# Mutating a nanobody against an AsnC family protein

Our target is an AsnC family protein from Actinomycetota, possibly a single domain of it: MTEDAALSGLSNASASLRQAENDLDAAVTSAREAGLSWAQIGSALGVSRQSAHERWGHLARGGCQRRDCDCPSHNPSQCPCGHGPGKGRTAG

Our starting nanobody, numbered sequentially rather than by an antibody scheme: QVQLQESGGGLVQAGSSLRLACAATGSISGILIMGWYRQAPGKQRGMVAIIAIRDMIFYADSVKGRFTISRDNAKNTVYLQMNSLKPEDTATYYCNAAELRRSGGRVKRQDYWGQGTQVTVSS

Here is the predicted structure of the unmutated complex.
């Protein structure tokens, strides 16, 4: 009886953690699609710009994909580093 | 594998409204973000509106206040209500779905796109 309650509690906690992780991943990805910078995302999450970029930066398709670039959006016309599609990007 | 079916495009006069729909079928459990993008001739594809889980919604500045994105979870369908249409809204509109999966602490993204539906707004 008490063992069943404890196992259910563990299962529920694990499921809640996975759900929160999914929510966070979707929130960060959506913010990038909407043009928020890594600095804005980091500030909202209480982490550094670089930490946010390291964790989610590889999902930034259609914009600057350089690891050392902190472009504020995925929109090539708004990427100040000059590494957007068709602007001197070579095979990688 | 996910398939997206768009509908609702057409030719309308400025000031008119249209409602686009995008139905998702297939292995949709990992789809956490859906949205609409548009591309006019000679321009790059740009975000119009997106809706993520927990109803997190974003709009492009150019459509804010005129367009409304919504979702019917029972039908796995996302809608774009486009009001007060302008000639500048003329474009091919594409439905997008983003699948996100976490494996070993890393997030992987797979995008799916519809074939596009034409919206033409005459003055």

All the structures and binding effects we discuss are computed predictions, not laboratory measurements.

## Step 1: L32S + F58M + L100E

We begin with L32S + F58M + L100E, which is far inferior to the start by the score. The variant cannot be placed reliably, so we reason from the old contacts. The binder's L32, F58 and L100 cover a target helix from N22 to A34. Serine offers less nonpolar surface, methionine loses the ring, and glutamate could be repelled by target D25.

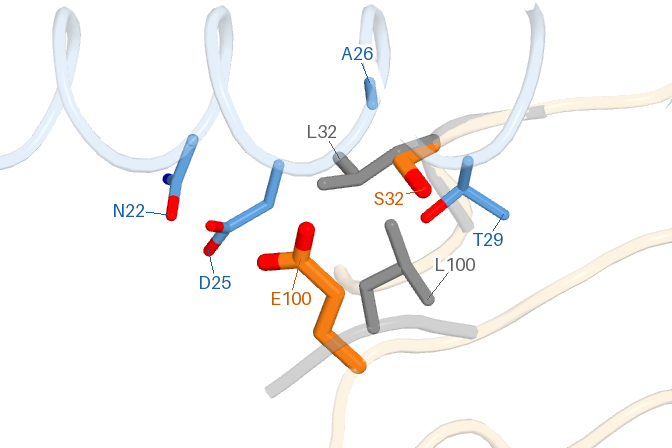
L100E and L32S overlaid on the earlier pose near target N22, D25 and A26, with old side chains gray, new ones orange and target residues blue. Each close-up shows one of several predicted models, with close polar atoms joined by dashes; a bond that most other predictions lack is treated as absent in the text.

## Step 2: I33V + R102Y + R109L

By the score, I33V + R102Y + R109L is also far inferior, with no trustworthy pose. In CDR3, the binder's R102 and R109 form salt bridges with target D25 and E33. Neither replacement carries a charge, a plausible cost, although valine also shortens the side chain lying against target A26 and T29.

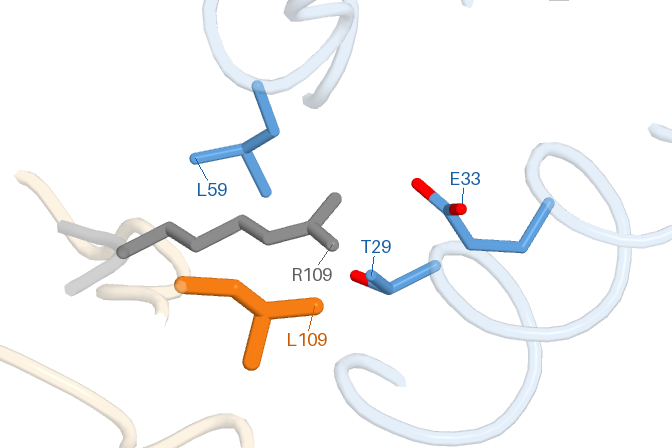
R109L overlaid on the earlier pose, with target T29, E33 and L59.

## Step 3: I33T + R54N + N96H

I33T + R54N + N96H proves much inferior by the score, and its placement is uncertain. Asparagine cannot keep the salt bridge from binder R54 to target D23, while threonine brings a hydroxyl to a nonpolar contact in CDR1. Binder N96 has no consistent target contact to lose.

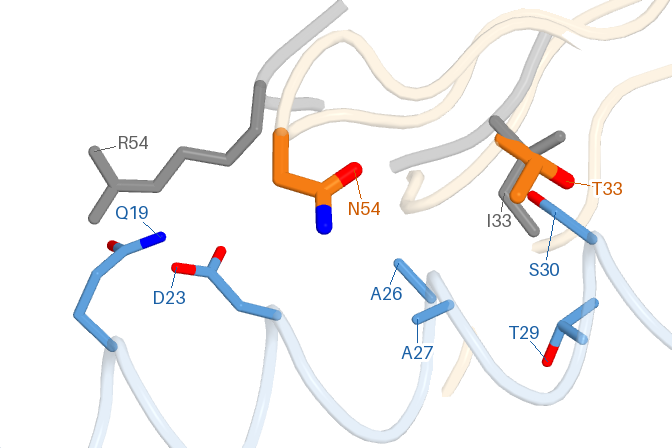
I33T and R54N with target D23, A26 and T29.

## Step 4: V107Y + K108Y + R109K

Next comes V107Y + K108Y + R109K, inferior by a wide margin in the score. No dependable complex emerges. Binder V107 nestles against target D25 and L59, where tyrosine may be too bulky, and K108 only grazes L59. Lysine keeps the charge of binder R109, but may not bridge target E33 and the L59 backbone as arginine does.

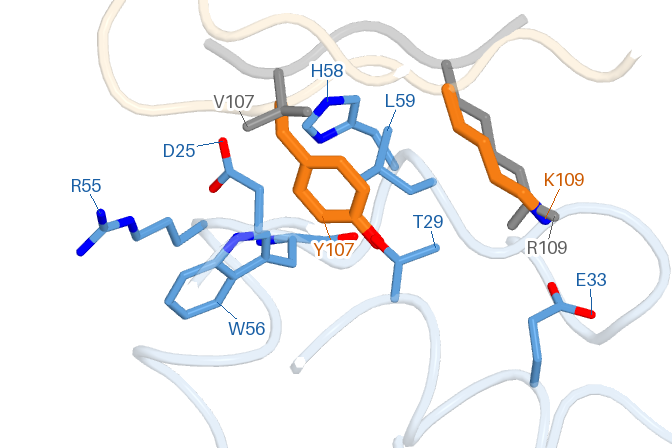
R109K and V107Y overlaid on the earlier pose, with target D25, E33 and L59.

## Step 5: L32F + I50R

The score rates L32F + I50R far inferior, and the model cannot settle on a pose. Binder L32 rests on target N22 and A26, and I50, in CDR2, on target S30. Both replacements are larger and might crowd the helix.

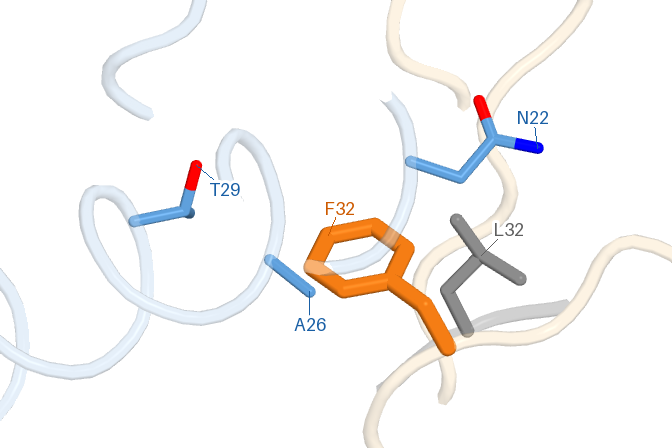
L32F with target N22, A26 and T29.

## Step 6: I33F + A52N + V107L

I33F + A52N + V107L is superior by the score and becomes the current lead. The binder's F33 lies across target T29, S30 and E33, where isoleucine reached A26 and T29. Binder A52 hardly met the helix, whereas N52 hydrogen bonds to target S30 and the A26 backbone. Binder L107 keeps the backbone hydrogen bond to target H58 and the L59 contact, but leaves D25.

A broad ring and an amide plausibly suit this surface of small side chains, though we cannot divide the credit among the mutations.

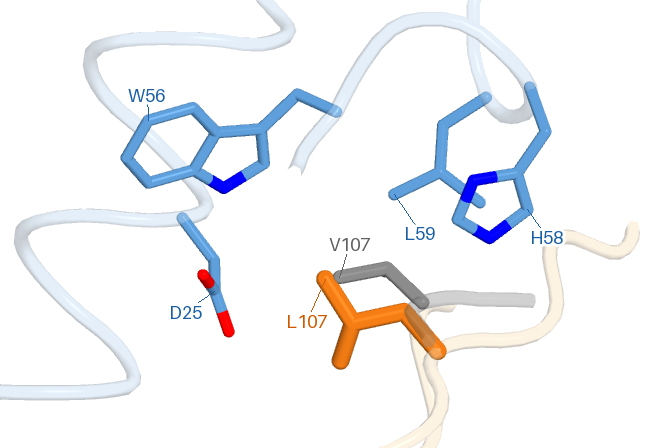
V107L with target D25, H58 and L59.

## Step 7: F33I + Y59G

Against the new lead, F33I + Y59G is far inferior by the score, with no credible placement. Restoring isoleucine removes the ring from target T29, S30 and E33. Binder Y59 only brushes target T90, but glycine could loosen the binder's own strand, so this is no clean test of F33.

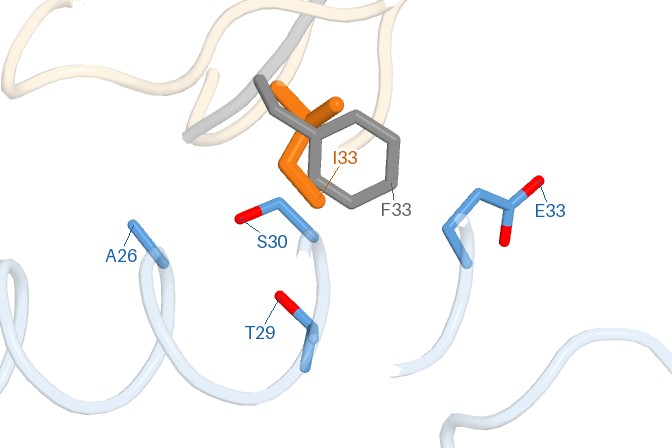
F33I overlaid on the earlier pose, with target T29, S30 and E33.

## Step 8: F33H + I50K

With F33H + I50K, the score is again much inferior and the pose unresolved. The binder's F33 and I50 both lean on target S30 and E33. A polar ring and a charged lysine may fit that shared patch poorly, even with a glutamate nearby.

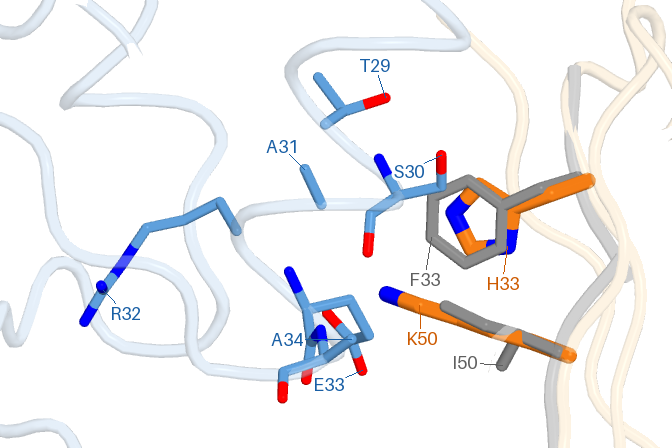
F33H and I50K overlaid on the earlier pose, with target S30 and E33.

## Step 9: L100K + L107N

L100K + L107N comes out superior by the score, and we carry both mutations forward. Binder L100 simply lay against target D25 and L59. K100 keeps the L59 contact, forms a salt bridge with D25 and hydrogen bonds to target N22. Binder N107 gives up the backbone bond to target H58 and sits only lightly on the surface.

The pose also moves: binder L32 gains target T29 and L59, and binder R106 hydrogen bonds to H58, while binder D111 and W113 release target R61. Charge pairing is an attractive explanation, consistent with the glutamate of step 1, but lysine is not tested alone.

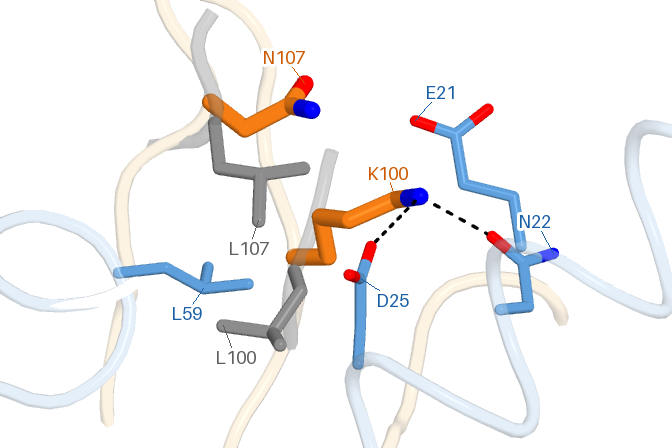
L100K and L107N, with the old binder overlaid on the new pose, near target N22, D25 and L59.

## Step 10: F58T + R106Y + Q110N

F58T + R106Y + Q110N is far inferior to the current lead by the score. Binder F58 spans target S30, A31 and A34, whereas threonine reaches only A34. Binder Y106 still meets target H58 but lacks arginine's hydrogen bond, and position 110 makes no lasting contact either way. Reduced coverage of the helix may outweigh the new CDR3 contacts with H58.

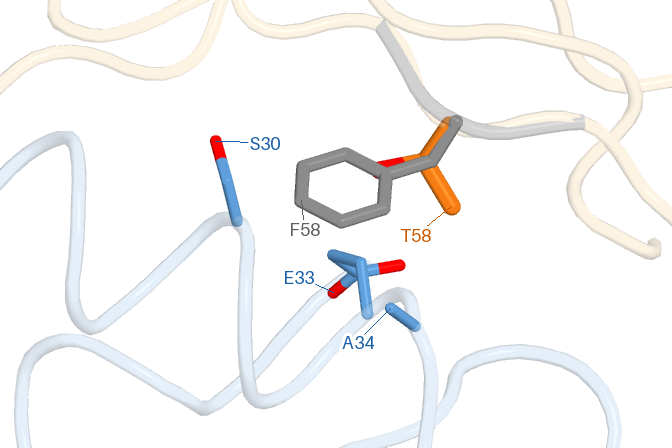
F58T, with the old binder overlaid on the new pose, near target S30, E33 and A34.

## Step 11: I50T + I53Q + K108V

I50T + I53Q + K108V is inferior by the score. Binder I50 covers target S30 and E33, and I53 covers N22 and A26; their polar replacements merely skim target E33 and Q19, respectively. Binder position 108 stays peripheral. The unchanged binder N52 loses both hydrogen bonds, suggesting that the isoleucines help seat CDR2.

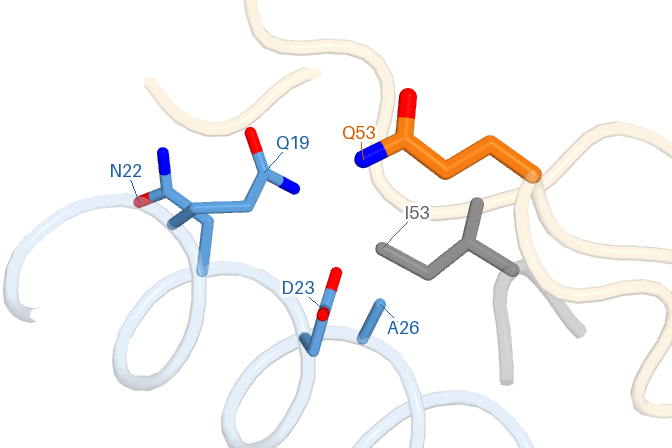
I53Q with target Q19, N22 and A26.

## Step 12: F33Y + N52G

For F33Y + N52G, the score is far inferior and no reliable pose appears. Glycine removes the binder amide that bonds to target A26 and S30. Tyrosine keeps the ring, but its hydroxyl may be awkward to accommodate. Either could be responsible.

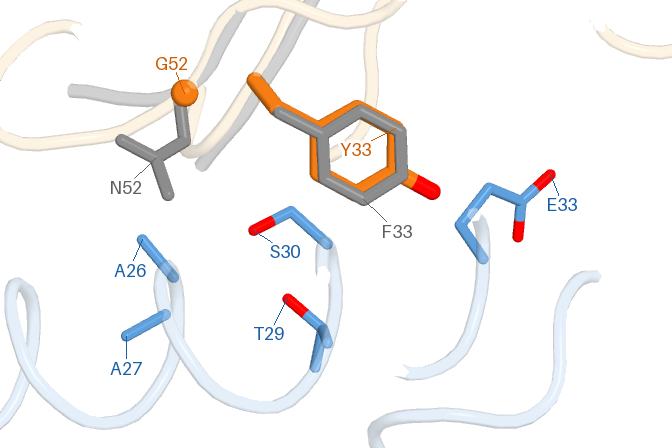
F33Y and N52G overlaid on the earlier pose, with target A26, T29 and S30.

## Step 13: L32I + F33L

L32I + F33L is much inferior by the score. Binder I32 retains target A26 and T29 but loses D25 and L59, and binder L33 retains S30 and E33 but loses T29. Both remain hydrophobic, which suggests that shape and reach matter here too.

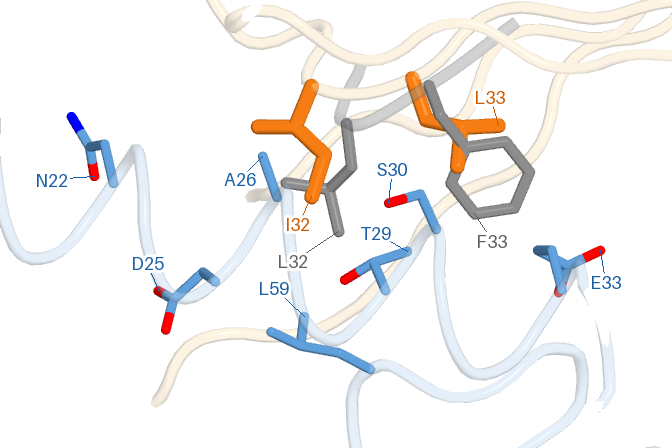
L32I and F33L with target D25, T29, S30 and L59.

## Step 14: L32I + N107W + Q110E

The score finds L32I + N107W + Q110E inferior. Binder I32 again misses target D25 and L59. Despite its size, binder W107 only grazes target H58, and E110 finds no steady partner. The binder shifts and its R106 loses the hydrogen bond to H58, though other contacts form. The repeated loss at position 32 hints that leucine's branching fits better.

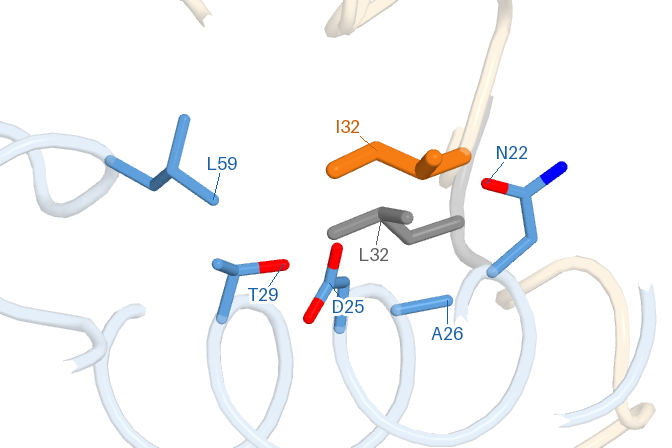
L32I with target D25, A26, T29 and L59.

## Step 15: F33Q + N52A + K108E

F33Q + N52A + K108E is heavily inferior by the score, leaving the binding mode uncertain. The binder loses both its ring and its hydrogen-bonding amide beside target S30, a likely cost. The charge reversal falls at a position with only a faint contact to target L59.

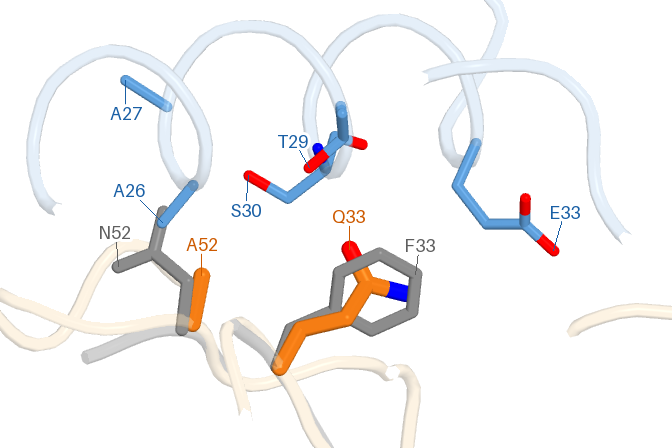
F33Q and N52A overlaid on the earlier pose, with target A26, S30 and E33.

## Step 16: I50V + N107H

By the score, I50V + N107H is far inferior, without a convincing placement. Valine trims one carbon from the binder's contact with target S30 and E33, and binder N107 is only loosely engaged. These contacts do not explain so large a drop.

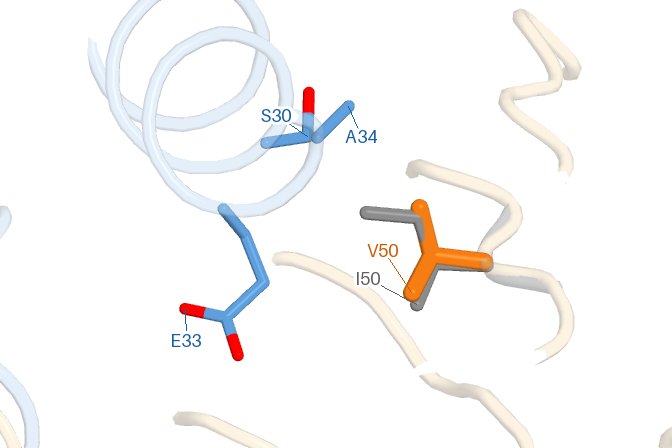
I50V overlaid on the earlier pose, with target S30, E33 and A34.

## Step 17: F58Q + R109S

F58Q + R109S yields a far inferior score and no dependable complex. Glutamine replaces the binder ring covering target S30, A31 and A34. Serine is too short and uncharged to stand in for binder R109, which pairs with target E33, bonds to the A60 backbone and lies along L59 and G62. Both losses probably matter.

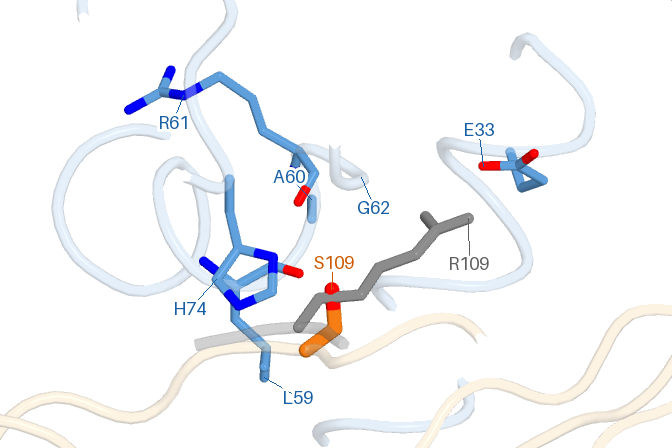
R109S overlaid on the earlier pose, with target E33, L59, A60 and G62.

## Step 18: L32Y + F33G + I53L

L32Y + F33G + I53L is greatly inferior by the score, and we cannot trust its pose. Tyrosine may crowd the space that binder L32 fills between target D25, A26, T29 and L59. Glycine removes the neighboring ring, and leucine reshapes the binder's contact with target N22 and A26.

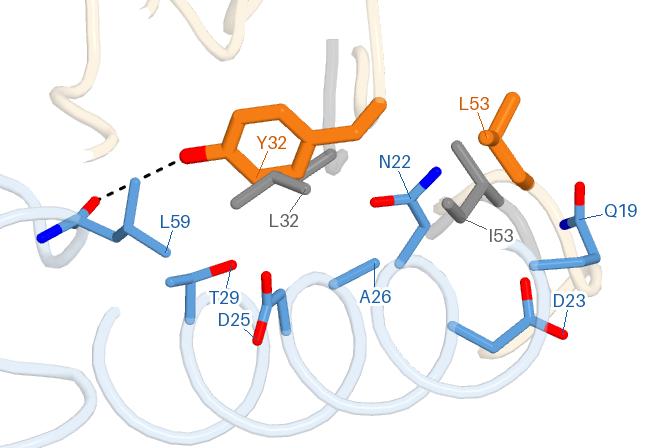
L32Y and I53L with target N22, A26, T29 and L59.

## Step 19: F33Q + K108R + D111T

The score puts F33Q + K108R + D111T down as far inferior, again without a settled pose. Binder K108 and D111 just brush target L59 and G62, so suspicion falls on losing the ring over target T29, S30 and E33, although the contacts cannot prove it.

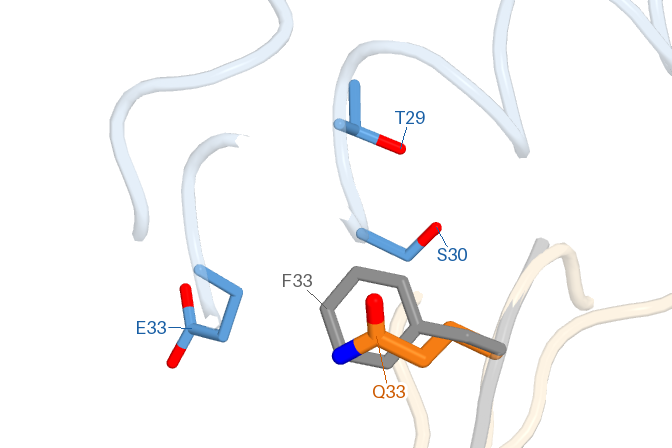
F33Q overlaid on the earlier pose, with target T29, S30 and E33.

## What this target wants

The best design is the lead from step 9, carrying I33F + A52N + L100K + V107N relative to the start. It is far superior to the start by the score, and its interface is predicted with confidence.

Its sequence is: QVQLQESGGGLVQAGSSLRLACAATGSISGILFMGWYRQAPGKQRGMVAIINIRDMIFYADSVKGRFTISRDNAKNTVYLQMNSLKPEDTATYYCNAAEKRRSGGRNKRQDYWGQGTQVTVSS

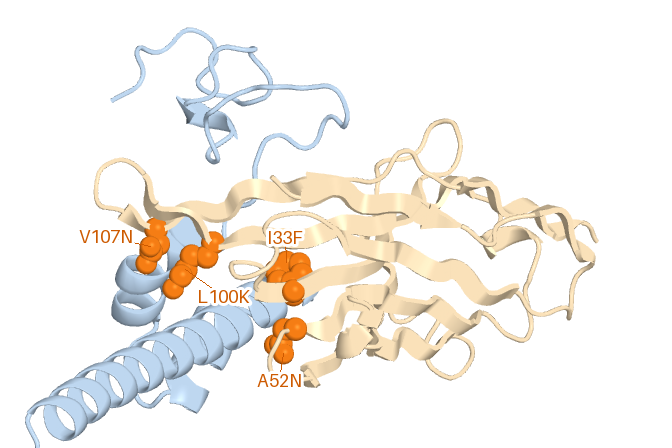
The whole final complex, with the target pale blue, the binder pale orange and side chains that differ from the start as orange spheres.

The predictions favor close nonpolar coverage of the target helix from N22 to A34. On the binder, that means phenylalanines at 33 and 58, leucine at 32 and isoleucines at 50 and 53, supported by M47 and M56. Among them, an asparagine at 52 supplies hydrogen bonds to target S30 and the A26 backbone.

They also favor long, positive side chains facing the helix's acidic residues: binder R54 with target D23, K100 with D25, and R109 with E33, which also accepts a hydrogen bond from binder Y37. Binder R106 and R109 extend the predicted grip to target H58 through G62.

Because mutations always come in groups, these preferences remain inferences. Still, the predictions argue against removing those charges, putting an acid opposite target D25, enlarging binder position 32, or making the binder's central nonpolar side chains smaller or more polar.